Reading a minibinder's interface with a phage PEGA domain

A tryptophan in a loop is the most distinctive residue of this site, which otherwise consists mostly of beta strands. The target is a PEGA domain-containing protein from an uncultured Caudovirales phage, and the binder is a 92-residue minibinder. All structures here are computed, and every effect on binding is a judgment drawn from the modelled interface, not a measurement.

Target: MKEHLITVDVYAHWVDHCPRYRVYVDNDLLTERDFIWQPREVYICENILVTLAPGTHTVTIEQVSAHGKIEAKNITVDGVASATEFTITE

Starting binder: MSILERLKMFPFFILLIRGEGEPPIAITVNRGIKIKHLNELKEYEEPVKVNGKIYYLEVEALSEEEAKKIVEIAKEIVKKFPDLKNLKEILQ

Folding the sequences together gives this model.
Amino acid sequence: MKEHLITVDVYAHWVDHCPRYRVYVDNDLLTERDFIWQPREVYICENILVTLAPGTHTVTIEQVSAHGKIEAKNITVDGVASATEFTITE
Amino acid sequence: MSILERLKMFPFFILLIRGEGEPPIAITVNRGIKIKHLNELKEYEEPVKVNGKIYYLEVEALSEEEAKKIVEIAKEIVKKFPDLKNLKEILQ
């Protein structure tokens, strides 16, 4: 198992109530926060250093509040553009 | 030991760095820890002023002692990289 860096840009659109989101790798909850930033902010850059075995993994950004809209963009794994599902070979 | 190597010695934390006029940057380290309840994490927050600019350093960790240690390391990060856009260079 080795350390890997996952990055994702998290955007939100909301008016009255800020949304809350979680980030999972596979079924492991890694981080959770309220997106409190208004239009003056464009995104939060999530940098996740996680230990992963070789094989197929999934990174998930889940909105856990009814208000607002969370969008995840620009996922990378070890600096390489990635989909939500990715494979670790070593 | 580099700043990143010192951060990697902790088994788990969530660090948020906020500066005025910049997007916030979050750094999460998980070295195989299964977190059952995020509300059981210990939180510590401290502001720091660097060249007239205020940063807020917020940490959640497995213990308050660890959270305080991570905040001290985060102070070194903002002093070294006052433009948070360049912080990605040390993580990759």

The binder's second strand pairs with the target's backbone from C45 to T51, while its first strand and a nearby proline meet that tryptophan, the target's W37. Edits always name binder residues, and each mutant is made from the best design so far.

The first mutant is I14T, in the binder's first strand, where isoleucine rests against the target's T31. When introduced into this binder, I14T is predicted to impair binding severely. Threonine only grazes the target's R33, the binder settles differently, and its K8 loses a salt bridge to the target's E3. The smaller, more polar side chain probably fills this spot poorly.

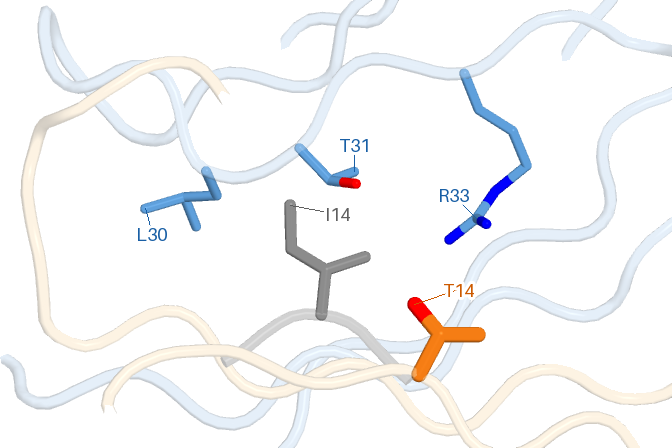
I14T near the target's L30, T31 and R33, with the old side chain gray, the new one orange and target residues blue. Dashes in these pictures mark polar contacts in a single prediction; the text goes by what most predictions agree on, which may be fewer bonds.

Next come K8R, A26E and R31P together. The binder's K8 and R31 both form salt bridges with the target's E3, and A26 lies against the target's E46. Set against the best design so far, this mutant is a weaker predicted binder. R8 keeps its bridge and P31 has none. The new E26 bonds to the target's T31 and R33 but brings negative charge close to E46. Repulsion may contribute, though no edit is isolated.

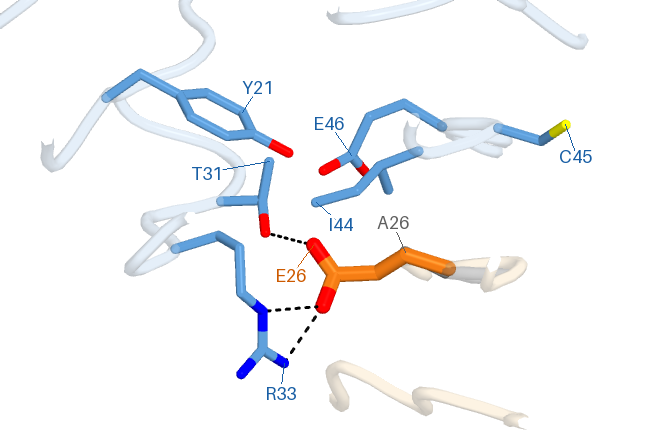
A26E among the target's T31, R33 and E46.

F12W enlarges a first-strand phenylalanine that just brushes the target's L30. In the model, it appears highly detrimental to binding. No reliable placement of the binder emerges, so there are no new contacts to read. The broad indole ring may not fit.

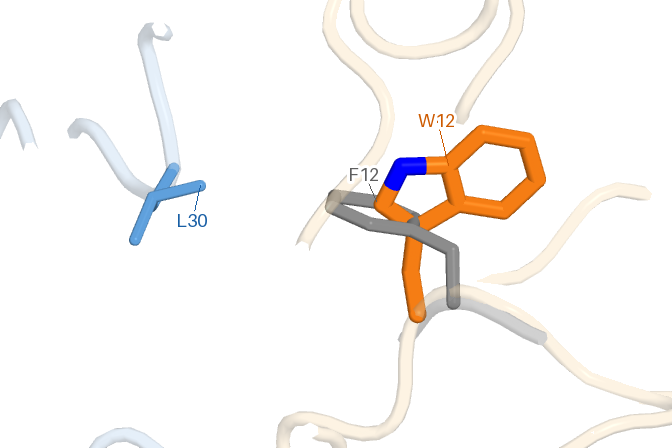
F12W beside the target's L30, with the mutant overlaid on the earlier pose.

A26N changes the second-strand alanine that touches the target's E46 and makes backbone hydrogen bonds with C45 and N47. This mutant's predicted affinity sinks below the best design so far. Asparagine keeps the backbone bonds and adds hydrogen bonds to the target's R33 and E46. Extra bonds need not help: the cost of fitting a larger polar group and removing its water may outweigh them.

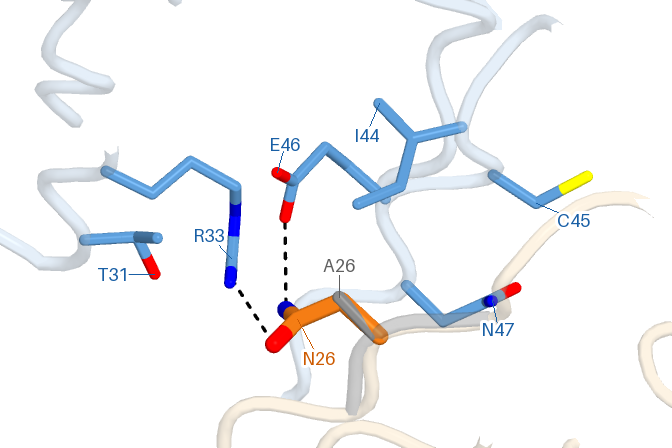
A26N near the target's R33, E46 and N47.

K8Y replaces the first-helix lysine that pairs with the target's E3. The thing to know about K8Y is that it is expected to weaken the interaction greatly. The model finds no convincing arrangement for the complex. Tyrosine cannot form the salt bridge that lysine and arginine both make, and its ring may also be awkward here.

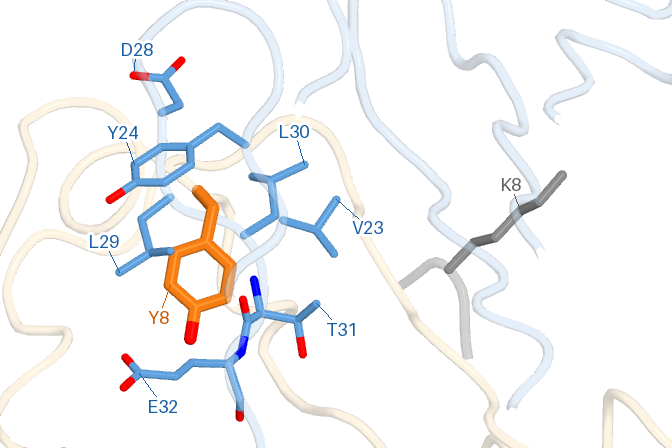
K8Y overlaid on the earlier pose, with target residues including D28, L29 and L30.

A26S adds a hydroxyl to the alanine beside the target's E46. Introduced into this binder, it has essentially no predicted effect on binding, so alanine stays. Serine keeps the strand pairing and hydrogen-bonds to the target's R33 and E46. Asparagine reaches the same partners and fares worse, which suggests that small size matters more here than polar bonds.

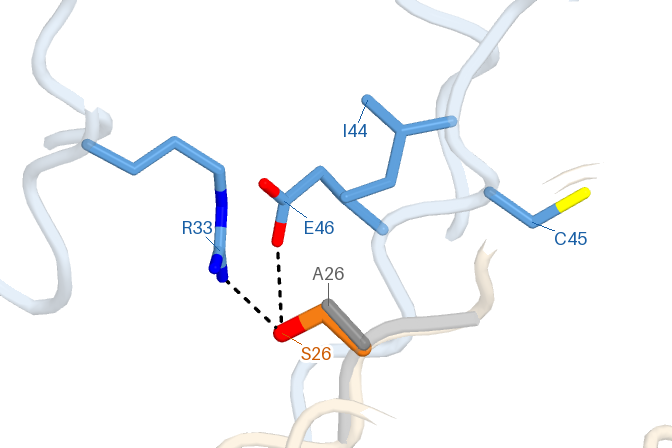
A26S near the target's R33 and E46.

R31T replaces the loop arginine that forms a salt bridge with the target's E3. Set against the best design so far, this mutant is predicted to be an equivalent binder, and it is not kept. The new threonine only skims the target's T51. The arginine's bridge seems dispensable, perhaps because the binder's K8 still engages E3.

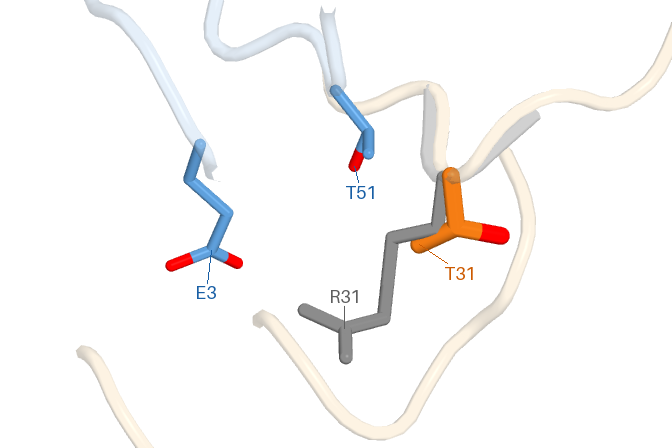
R31T with the target's E3 and T51.

V29Y changes a second-strand valine that leans on the target's L49. In the model, V29Y appears beneficial to binding, and this mutant becomes the best design so far. Tyrosine touches the same leucine, while the binder's R31 gives up its bridge to E3. A ring may cover the leucine more fully, though the contacts alone do not explain the gain.

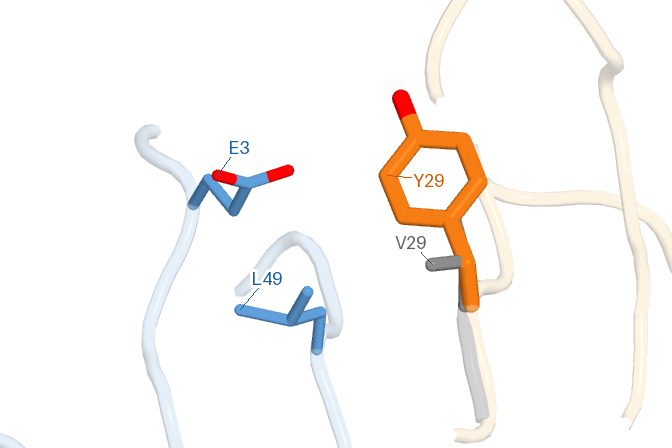
V29Y with the target's L49 and E3.

H37S alters a binder loop histidine that has no lasting contact with the target. Its predicted affinity stays level with the best design so far, and histidine remains. Serine makes no lasting contact either, as suits a position that seems to contribute little to the interface.

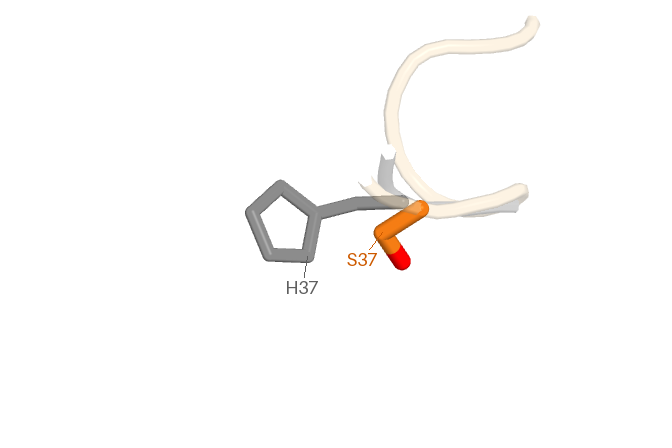
H37S, with no target residue close enough to draw.

The next mutant combines I27L, Y29V and K85L. The binder's I27 lightly touches the target's N47 and L49, Y29 rests on L49, and K85, in the third helix, has no steady partner. Together, these edits are expected to weaken the interaction. L27 settles against the target's N47, V29 still meets L49, and the binder's R31 regains its bridge, but its P24 loses a backbone bond to the target's C45. Undoing the helpful tyrosine is a plausible cause, although the other edits may share the blame.

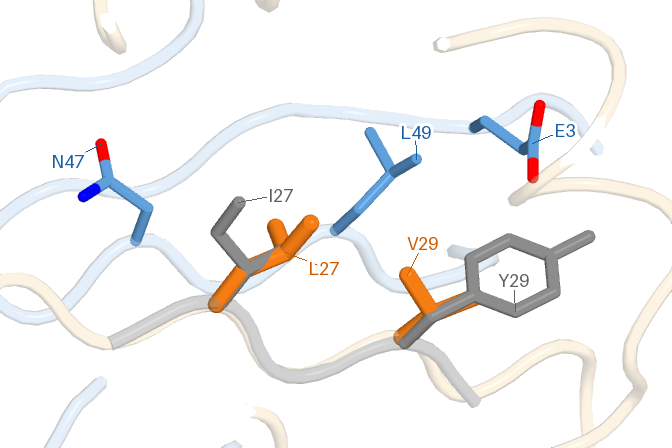
Y29V and I27L near the target's E3, N47 and L49.

L16K, P24H and Q92D arrive together. The binder's L16 and P24 both contact the target's W37, P24 also touches I44, and the terminal Q92 meets L5. When introduced into this binder, the set is predicted to impair binding severely. No dependable complex is modelled. Charged and polar groups probably suit the nonpolar patch around W37 badly, but the effects cannot be separated.

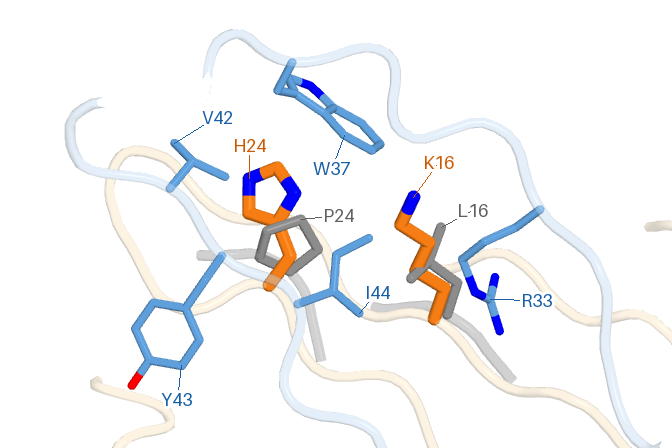
P24H and L16K around the target's W37, Y43 and I44.

I14T is now tried in the binder carrying Y29, where the isoleucine still lies against the target's T31. Set against the best design so far, this mutant is a weaker predicted binder. Threonine makes only glancing contact with the target's L30, T31 and R33, and the binder's L38 also loses touch with T31. The penalty is milder than before, but both backgrounds point to a need for isoleucine's nonpolar bulk.

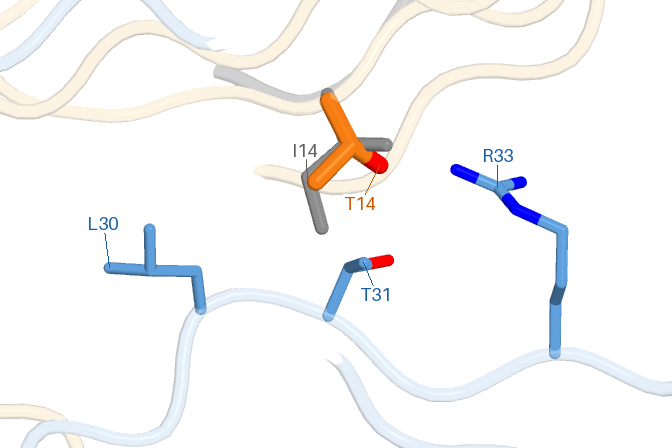
I14T near the target's L30, T31 and R33.

Another mutant joins P24L, Y29E and Q92Y. The old residues contact the target's W37 and I44, its L49, and its L5, respectively. In the model, the combination appears highly detrimental to binding, and the binder finds no well-defined position. Losing proline's rigidity could loosen the approach to the second strand, and glutamate is a poor partner for leucine, but neither explanation is tested alone.

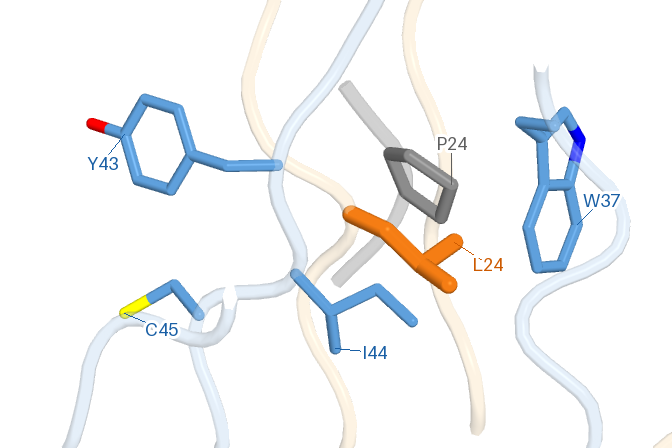
P24L beside the target's W37, Y43, I44 and C45.

F12Y, I25V and V71I are all conservative edits. The binder's F12 brushes the target's L30, I25 grazes its C45 and N47, and V71, in the second helix, has no steady target contact. This mutant's predicted affinity rises above the best design so far, and all three edits are carried forward. Y12 hydrogen-bonds to the backbone of the target's L30, while V25 and I71 behave much like their predecessors. The binder's K34 and L38 lose some packing. The new bond is an attractive explanation, since tyrosine adds a hydroxyl without tryptophan's width, but the credit belongs to the set.

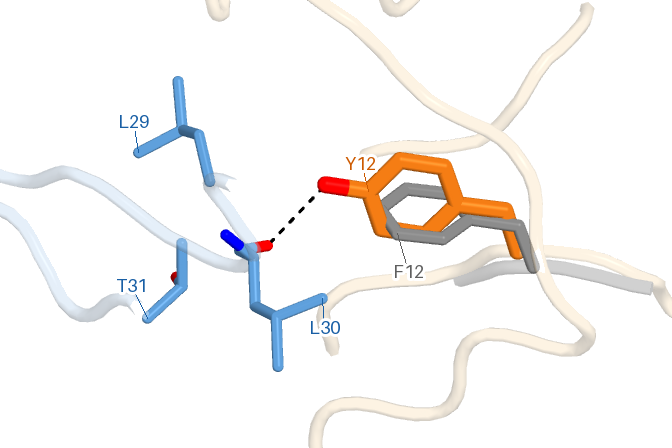
F12Y beside the target's L29, L30 and T31.

K88E reverses the charge of a third-helix lysine that now only lightly touches the target's C45 and N47. The thing to know about K88E is that it is expected to weaken the interaction greatly. Glutamate finds no steady partner, the binder moves, and its K8 and Y12 lose their bonds to the target. So faint a contact hardly explains the drop, though adding negative charge opposite an acidic target may matter.

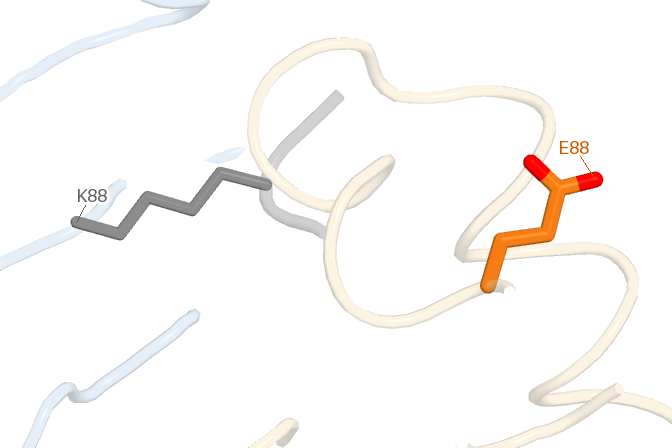
K88E, with the old binder overlaid on the new pose and no target residue close enough to draw.

K34N replaces the loop lysine that forms a salt bridge with the target's D28. Introduced into this binder, it is predicted to impair binding severely. Asparagine has no lasting target contact, and the binder again repositions, breaking the bonds from its K8 and Y12. Unlike the bridge from the binder's R31, this one probably helps hold the whole arrangement in place.

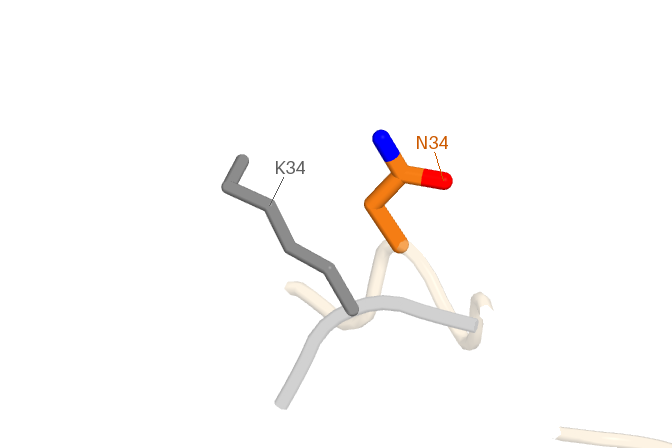
K34N, with the old binder overlaid on the new pose and no target residue near enough to show.

A26V, T28M and K88V are tried together. In the paired strand, the binder's A26 touches the target's E46 and its T28 touches L30 and I48, while K88 skims C45 and N47. Set against the best design so far, this mutant is a far weaker predicted binder. V26 and M28 keep their backbone bonds and reach more of the target, including R33 and T31 respectively. However, V88 makes no steady contact, and the binder's L16 leaves the target's I44. Crowding along the strand or loss of the lysine could be responsible.

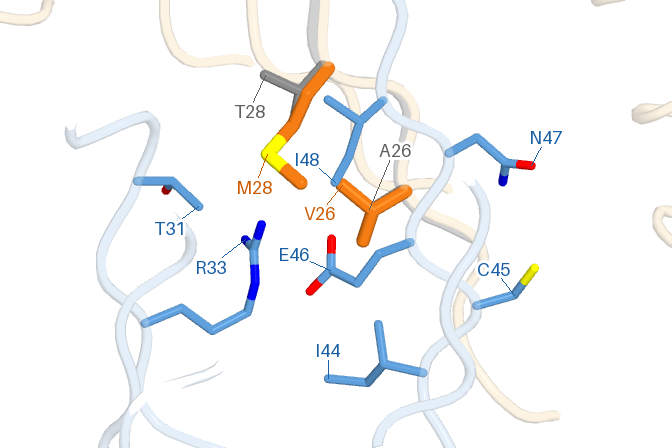
T28M and A26V among the target's T31, R33, E46 and I48.

L16I, R18Q and L91W change residues at both ends of the paired strands. The binder's L16 and R18 lie against the target's W37, L16 also reaches I44, and L91 touches L5 and N47. In the model, the set appears highly detrimental to binding. I16 keeps W37 but loses I44, and Q18 scarcely reaches W37. W91 retains the leucine's partners, while the binder's N30 loses its backbone bond to the target's L49. Thinner coverage of the tryptophan and frayed strand pairing may both contribute.

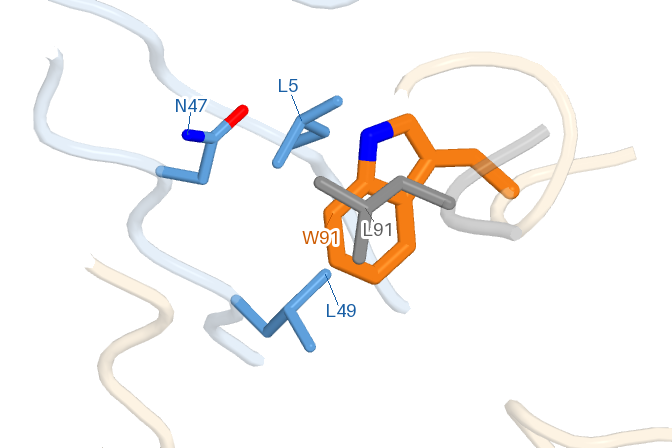
L91W near the target's L5, N47 and L49.

The best design overall carries V29Y, F12Y, I25V and V71I. It is predicted to bind far better than the starting binder, and its interface is modelled with confidence.

Final binder: MSILERLKMFPYFILLIRGEGEPPVAITYNRGIKIKHLNELKEYEEPVKVNGKIYYLEVEALSEEEAKKIIEIAKEIVKKFPDLKNLKEILQ

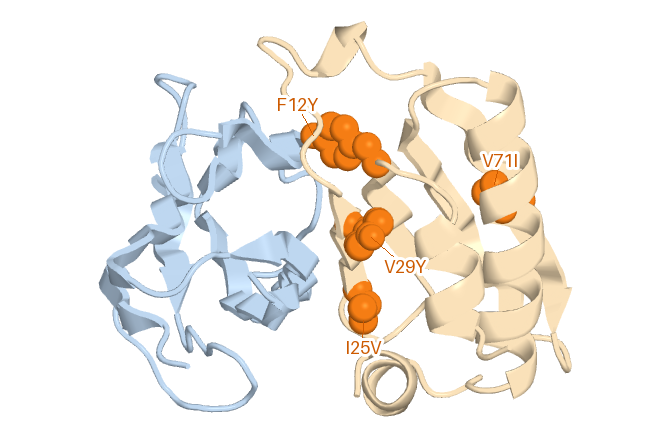
The final complex, with the target pale blue, the binder pale orange and the side chains that differ from the start as orange spheres.

The predictions favor a binder that pairs with the target's backbone from C45 to L49 through binder positions 24, 26, 28 and 30. Position 26 does best with a small side chain, alanine or serine, and position 29 with tyrosine against the target's L49. Isoleucine is preferred to threonine at position 14, against the target's T31. Tyrosine at position 12 offers a hydrogen bond to the backbone of the target's L30, although it is tested only alongside other edits.

They also favor keeping the binder's K8 and K34 opposite the target's E3 and D28, along with K88, whereas binder positions 31 and 37 tolerate the small polar replacements tried. The binder's L16, R18 and P24 around the target's W37, and its L91 against L5, look worth preserving, on the weaker evidence of combined edits. The changes to avoid, by these predictions, are tryptophan at position 12, larger side chains at 26, and loss of the lysines at 8, 34 and 88.